# Nanobody mutations against a DUF19 domain-containing protein

Target, a DUF19 domain-containing protein from Panagrolaimus sp. JU765: MDKYTNYLFAQGPKAMAQICTWINKKNTCEMPFSADCHNVDSYMKIFNTQDFVEADNFFTTEAINVWECGPGYDMTMDNFYCKLTIHNQHDDELKSCETQVLDNFNHDFNCKYANQYVSCVTNVYQKYCGIAAAKFGCNWAEVAMKVDVPQCNNTLPVC

Starting nanobody, numbered sequentially along the chain: QVKLEESGGGSVQAGGSLRLSCAASGHKLRRSFMGWFRQVPGKEREGVARISRNRGTTWYADSVRDRFTISQDNAKNTVYLQMNSLKLEDTAIYYCTLILGLSFASGSTSTVWGQGTQVTVSS

Modelled complex:
């Protein structure tokens, strides 16, 4: 779990609302960020880390953060504790979804694997938290696939 | 299947320069990192330099900062490591790496390693 995500879950839903005001304002950052704070060096300094991959990943996932703070906000807040519970107690099942799609893409790239990933995440959320959480998991996983494999956008399922 | 093709290694006198190249094929993910690790026989591998494919951001180990430059040609899926002012301690097997990860994934990465190329710096 990256340091940003750990902060969010440790502080609870109140922190999510605060972080979303920062995300939506674009030019104001609580962690002395300005419009120019979107860079790897600032992340590494603020979180006291040398993990270049984690730092770069934070800024490549901006579309997920924008979705969670915009169209997906109500779903995200409604399912905040479910997401926390799954990450604390069933993270291995989410990681299995992730490793499967990554391994498949590396071996034989096909957009069907993006659909399989969306279904995998949807099923984990439904299993532990029910149908409303399944819809959150589905939409979240679709945003994630749109970031990583935008060439597959036309084949993603309707959530 | 993802494959890496390395070139550019060899022998050089101290103070000299070499340029390594690494081309990736079979890779379709938007997010990836390419770069080099090196290994002196009997020691653990260490990271040398990395570049983010989609953002162009770079990272260098302190031991090579200001002497080595990593760059990329995204049209060719190729990265280059320009190694200047080479020292005896830069002698190692240099491994091209391609690090694939999902943007949302907590700790999920896959590293593809090249076969390695010998760099030898002599006095």
């Amino acid at each position: 779990m990256d340091k940003y995500t750990n902060y969010l879950f440790a502080q609870g839903p109140k922190a999510m609302a605060q972080i979303c005001t920062w995300i939506n304002k674009k030019n104001t950052c609580e962690m002395p960020f300005s419009a120019d704070c979107h860079n790897v060096d600032s992340y590494m300094k603020i979180f006291n880390t040398q993990d270049f991959v984690e730092a770069d990943n934070f800024f490549t996932t901006e579309a997920i953060n924008v979705w969670e703070c915009g169209p997906g906000y109500d779903m995200t807040m409604d399912n905040f504790y479910c997401k926390l519970t799954i990450h604390n107690q069933h993270d291995d099942e989410l990681k299995s979804c992730e490793t499967q799609v990554l391994d498949n893409f590396n071996h034989d790239f096909n957009c069907k694997y993006a659909n399989q990933y969306v279904s995998c995440v949807t099923n984990v959320y439904q299993k532990y938290c029910g149908i409303a959480a399944a819809k959150f998991g589905c939409n979240w996983a679709e945003v994630a696939m749109k970031v990583d494999v935008p060439q597959c956008n036309n084949t993603l399922p309707v959530c | 299947q993802v494959k890496l093709e390395e070139s550019g290694g060899g022998s050089v006198q101290a103070g000299g320069s070499l340029r390594l190249s690494c081309a990736a094929s079979g890779h379709k993910l938007r997010r990836s990192f390419m770069g080099w690790f090196r290994q002196v026989p009997g020691k653990e591998r260490e990271g040398v330099a990395r570049i983010s494919r989609n953002r162009g951001t770079t990272w260098y180990a302190d031991s090579v900062r200001d002497r080595f430059t990593i760059s990329q040609d995204n049209a060719k899926n190729t990265v280059y490591l320009q190694m200047n002012s080479l020292k005896l301690e830069d002698t190692a097997i240099y491994y091209c790496t391609l690090i694939l990860g999902l943007s949302f994934a907590s700790g999920s990465t896959s590293t593809v390693w090249g076969q390695g190329t010998q760099v030898t710096v002599s006095s």

The structures and binding effects below, however plausible, were computed rather than measured.

## R55D

Binder R55, in CDR2, formed a salt bridge with target D56 and rested against T60. It was changed to aspartate, and the predicted outcome for binding was a decline. The mutant could not be placed reliably on the target, probably because a pair of opposite charges had become two neighbouring acids. The starting design remained the current lead.

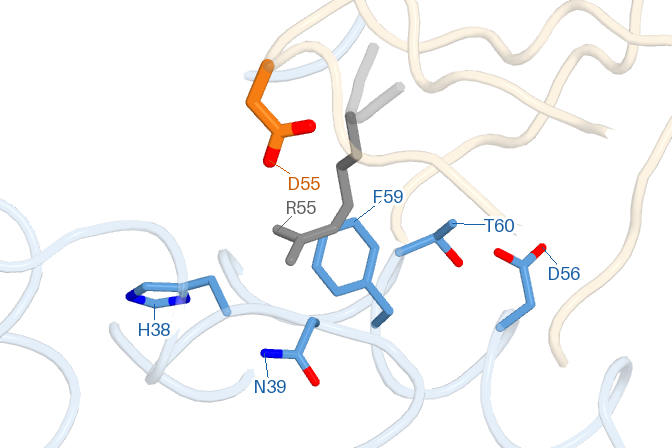
R55D near target D56, F59 and T60, with the old side chain in gray, the new one in orange and target residues in blue. Each close-up shows one of several predicted models, with close polar atoms joined by dashes; the discussion ignores those that don't recur across predictions.

## L102K

Binder L102, in CDR3, packed against E98, V101, L102 and D148 of the target. With L102K, the binder was predicted to bind less tightly. No dependable pose emerged. Despite the nearby acids, lysine may have been a poor substitute because its charge is costly to bury against hydrophobic side chains.

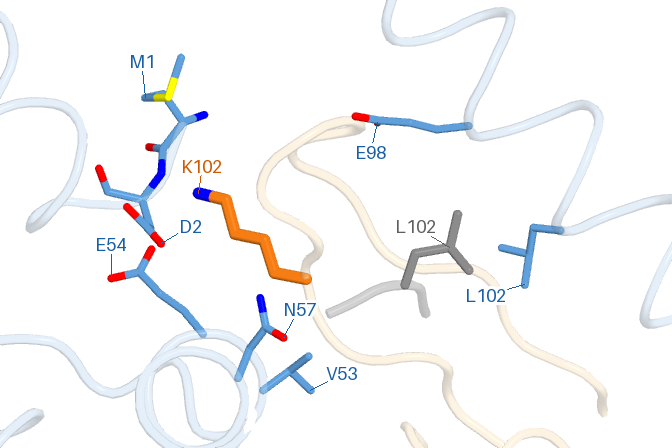
L102K laid onto the earlier design's pose, with target D2, E54, E98 and L102.

## S52T

Binder S52, in CDR2, only grazed target F52 and D56. The short version for S52T: likely no change in predicted binding. Threonine packed against target F52, but binder R55 lost its salt bridge to D56, and the two effects may have cancelled. The mutation was not kept.

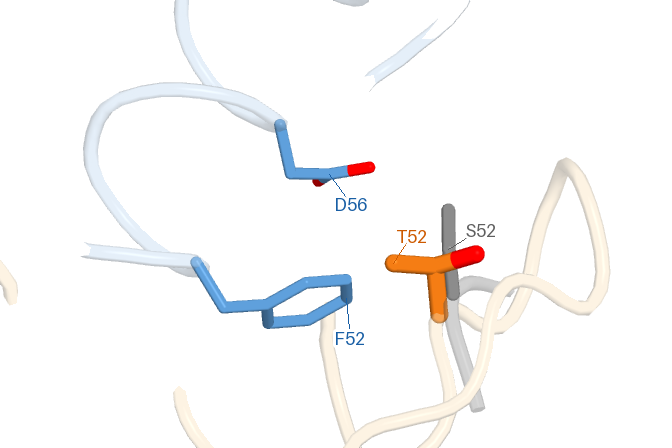
S52T beside target F52 and D56.

## F33A

Binder F33, in CDR1, lay against target F52 and D56. It was cut back to alanine, and the predicted outcome was probably a decline. The mutant's position on the target was uncertain. A methyl group presumably could not cover target F52 as the aromatic ring had.

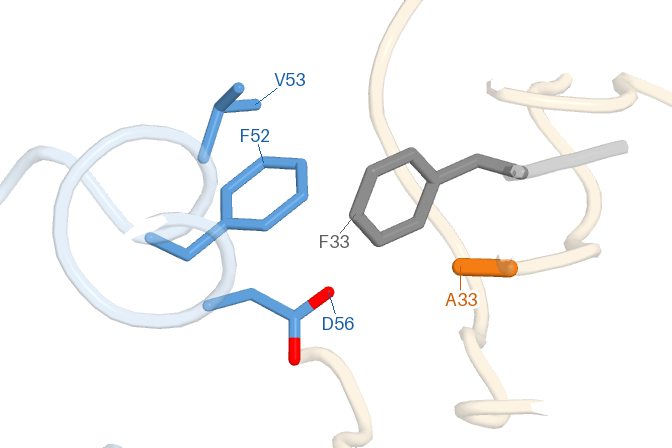
F33A with target F52, V53 and D56.

## R30I + F33K + L102Q

In CDR1, binder R30 hydrogen-bonded to the backbone of target V147 and D148 and packed on D148 and P150. Binder F33 covered target F52 and D56, while binder L102 met the patch around target V101. With R30I + F33K + L102Q, the binder appeared in the prediction to bind less tightly. It had no well-defined pose. Losing the arginine and making two hydrophobic contacts polar could each have hurt, but their effects could not be separated.

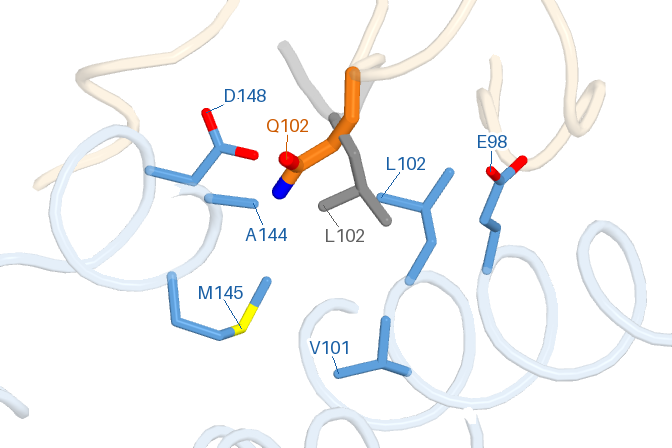
L102Q laid onto the earlier design's pose, among target E98, V101, L102 and D148.

## R31N + F33A + F104Y

Binder R31, in CDR1, hydrogen-bonded to target N57 and touched T60, and binder F33 sat on target F52 and D56. Binder F104, in CDR3, nestled among target E98, Y117, W140, A144 and M145. The short version for R31N + F33A + F104Y: likely worse binding, as modelled. No reliable binding mode was found. F33A had already looked unfavorable alone, so the cost of shortening R31 or adding a hydroxyl to F104 remained unknown.

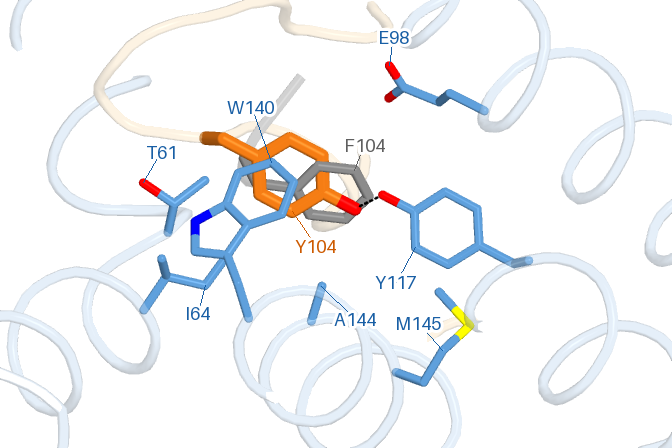
F104Y among target E98, Y117, W140, A144 and M145.

## T109R

Binder T109, in CDR3, barely reached target L102. It was changed to arginine, and the predicted outcome was an improvement. R109 formed a salt bridge with target D51 and packed on V53, so its length and charge probably brought an unused acid within reach. Binder R31 also gained a salt bridge to target D148, although binder R30 stopped packing on that residue. In CDR3, F104 picked up target V101, and S106 made a backbone hydrogen bond to target E98. This mutant became the current lead.

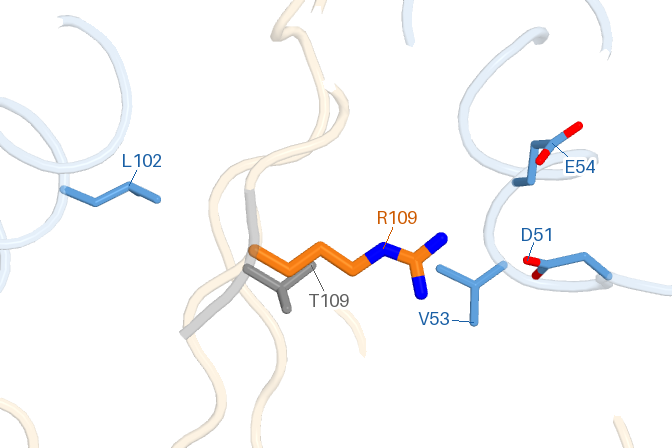
T109R with target D51, V53, E54 and L102.

## G101R

Binder G101, in CDR3, had only a glancing contact with target L102. With G101R, the binder was predicted to bind about as tightly as the current lead. The arginine paired with target D56, while binder R30 lost its hydrogen bond to the backbone of target V147. Another bridge may have added little at an acid already engaged by CDR2. The current lead was retained.

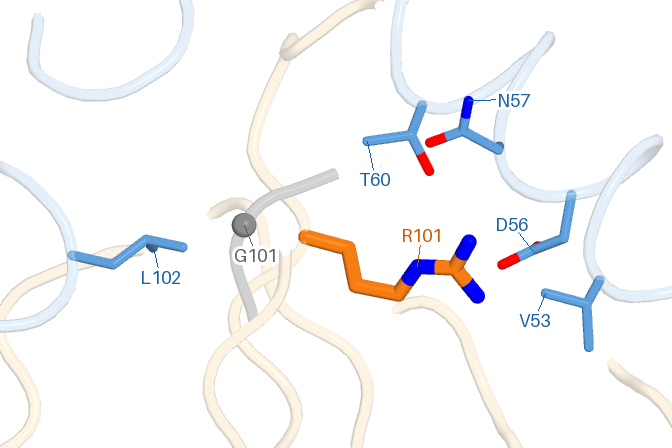
G101R near target V53, D56, N57 and L102.

## F33P + T57N + F104Y

In the current lead, binder F33 contacted target F52, V53, D56 and N57. Binder T57, in CDR2, packed on target F52 and hydrogen-bonded to D56, and binder F104 touched target E98, V101, L102 and Y117. The short version for F33P + T57N + F104Y: likely weaker predicted binding. The mutant did not settle into a clear pose. Proline removed an aromatic contact and may have strained the backbone, though either of the other mutations could have contributed.

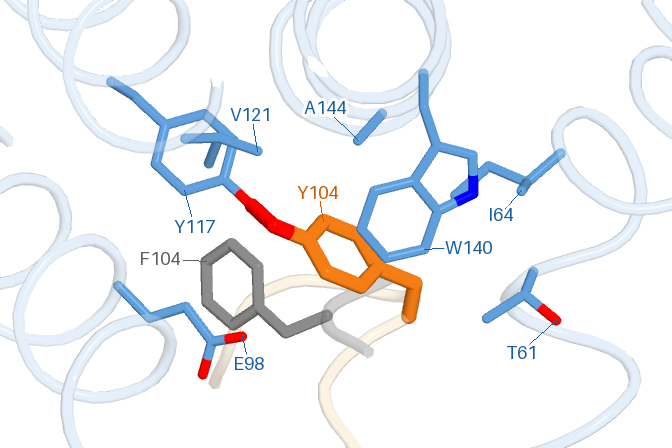
F104Y with target I64, E98, Y117 and W140.

## L102F + S103D + S106A

Binder L102 had no consistent target contact in the current lead. Its neighbour S103 packed on target T61 and A144 and hydrogen-bonded to D148, while binder S106 bonded to target D91 and E98 and touched K95. These CDR3 residues were changed to phenylalanine, aspartate and alanine respectively, and the predicted outcome was a steep decline. No trustworthy pose was obtained. Plausible causes included an acid placed next to target D148, the missing hydroxyl at 106 and extra bulk at 102, but none was isolated.

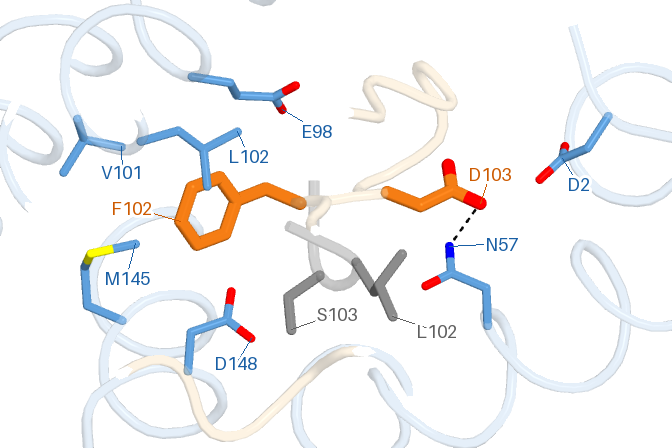
L102F and S103D near target E98, V101, M145 and D148.

## S106R

Binder S106 hydrogen-bonded to target D91, reached E98 through a backbone bond and lay against K95. With S106R, the binder was predicted to bind less tightly. The arginine did form salt bridges with target D91 and E98, and it packed on L94. However, binder F104 traded target V101 and L102 for W140 and A144, and binder A105 lost target W140. The large side chain may have displaced the loop at a cost the bridges did not repay.

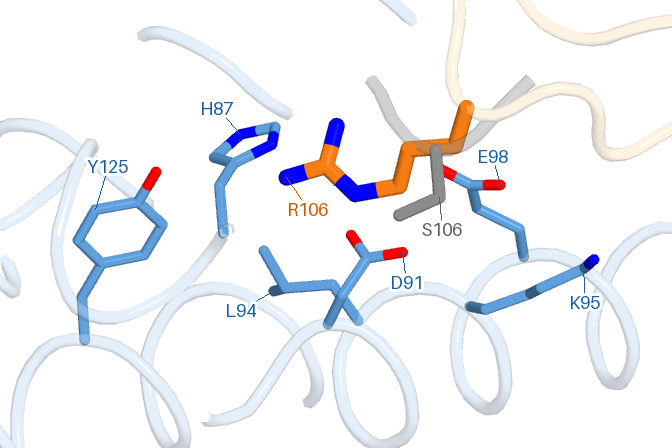
S106R with target D91, L94, K95 and E98.

## L29M + G101R + S110L

Binder L29, in CDR1, packed on target F105. In CDR3, G101 just brushed target L102, and S110 hydrogen-bonded to target N106. The short version for L29M + G101R + S110L: likely better binding, according to the prediction.

M29 reached target L102 and D148 as well as F105, and L110 packed on target L102 and N106. R101 now bridged to target D2 and touched V53 and N57. Because G101R alone had been neutral, added hydrophobic cover over target L102 was a plausible explanation, although the mutations may have worked together. All three were carried into the current lead.

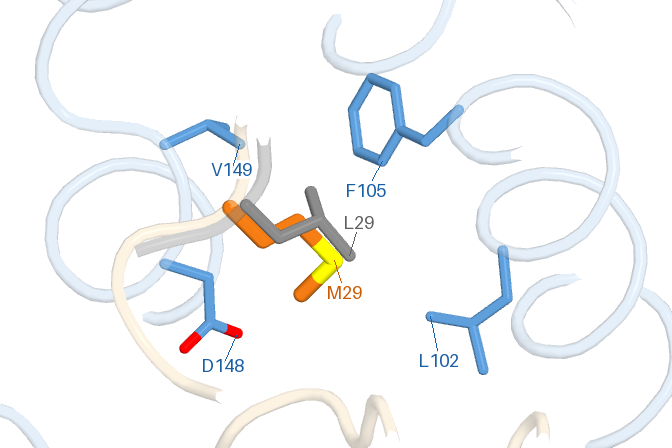
L29M with target L102, F105, D148 and V149.

## S103A

Binder S103 touched target A144 and hydrogen-bonded to D148 through both its side chain and its backbone. It was changed to alanine, and the predicted outcome was an improvement. A103 kept the backbone bond and packed among target T61, I64, A144 and V147. This largely nonpolar niche seemed to suit a methyl group well enough to outweigh the lost side-chain bond. The mutation joined the current lead.

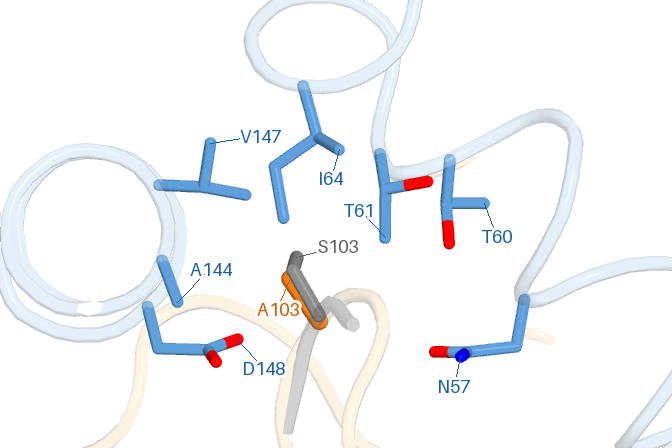
S103A among target T61, I64, A144, V147 and D148.

## S52T + F104W + S106R

Binder S52 now hydrogen-bonded to target D56, and binder F104 packed on target I64, E68 and W140. Binder S106 still engaged target D91, K95 and E98. With S52T + F104W + S106R, the binder was expected to bind far less tightly.

T52 hardly touched target D56, W104 kept only target W140, and R106 bonded to target H87 in place of the acids. Binder R30 and R31 lost their bonds to target V147 and N57, though R31 found other contacts. The larger side chains probably disturbed the fit. S106R had been unfavorable alone, but its share of this loss was unclear.

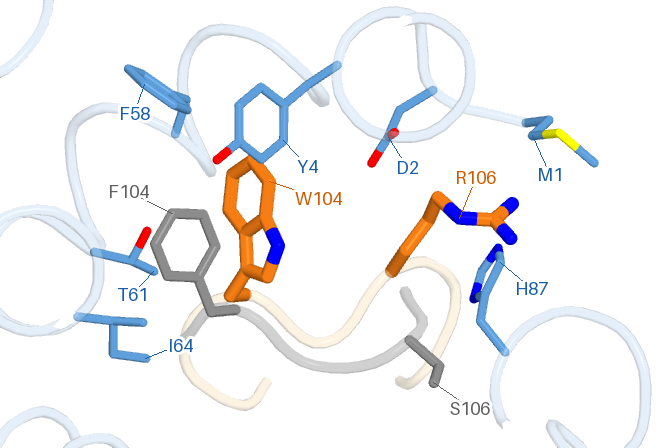
F104W and S106R with target F58, T61, I64 and H87.

## T57S + L102V + R109E

Binder T57 contacted target F52 and D56, and binder L102 now packed among target E98, V101, L102, Y117 and M145. Binder R109 paired with target D51 and touched V53. The short version for T57S + L102V + R109E: likely worse binding, as computed.

S57 preserved threonine's contacts, but V102 kept only target L102 and Y117. E109 lost target D51 and V53, and binder R101 lost its bridge to target D2. Reduced packing and the reversed charge were the likeliest causes, and the current lead stayed in place.

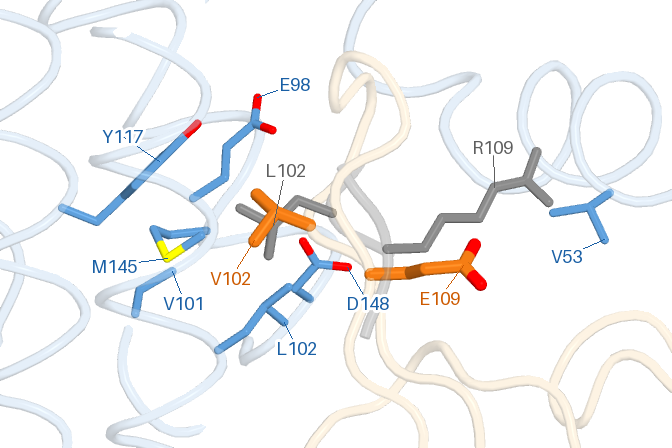
L102V and R109E with target V53, V101, L102, Y117 and M145.

## S52W

Binder S52 held a hydrogen bond to target D56. It was changed to tryptophan, and the predicted outcome was a large decline. W52 scarcely met target D56, binder F33 came off target F52 and V53, and binder R31 lost its bond to target N57. New packing by CDR1 on target V147 and D148 did not compensate. A site that had tolerated threonine alone apparently had no room for an indole ring.

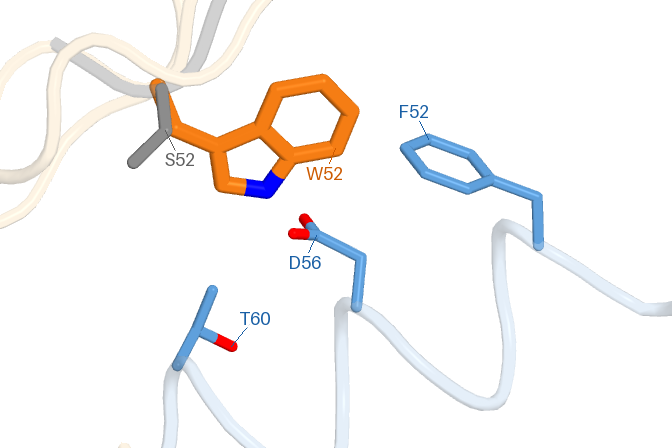
S52W beside target F52, D56 and T60.

## The final design

The best design overall carried L29M + G101R + S103A + T109R + S110L. It was predicted to bind far better than the start, with moderate confidence in the modelled interface.

Final sequence: QVKLEESGGGSVQAGGSLRLSCAASGHKMRRSFMGWFRQVPGKEREGVARISRNRGTTWYADSVRDRFTISQDNAKNTVYLQMNSLKLEDTAIYYCTLILRLAFASGSRLTVWGQGTQVTVSS

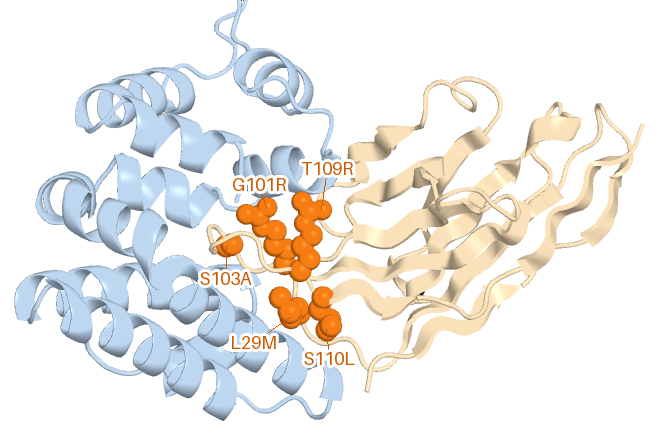
The final complex, with the target in pale blue, the binder in pale orange and the side chains that differ from the start as orange spheres.

## What the predictions favored

The predictions favored hydrophobic side chains sized to their sites. Binder F33 covered target F52 and V53, binder L102 sat by target V101, Y117 and M145, and binder F104 met target I64 and W140. Alanine suited binder position 103, beside target A144 and V147. Binder M29 and L110 added cover over target L102, though they were only tested together with G101R.

Around this packing, the predictions favored binder arginines at 55 and 109, facing target D56 and D51. Binder R30, R31 and R101 also engaged the target, at V147, D148 and D2, with less evidence for their individual value. Serine suited binder positions 52 and 106, where it hydrogen-bonded to target acids while taking little space.

The modelled results argued against acids facing the target's acids, lysine at binder position 102, bulky residues at 52 or 106 and, less firmly, removing the ring at 33. A new salt bridge was not enough on its own, and seemed most useful when it reached a free acid without disrupting the surrounding fit.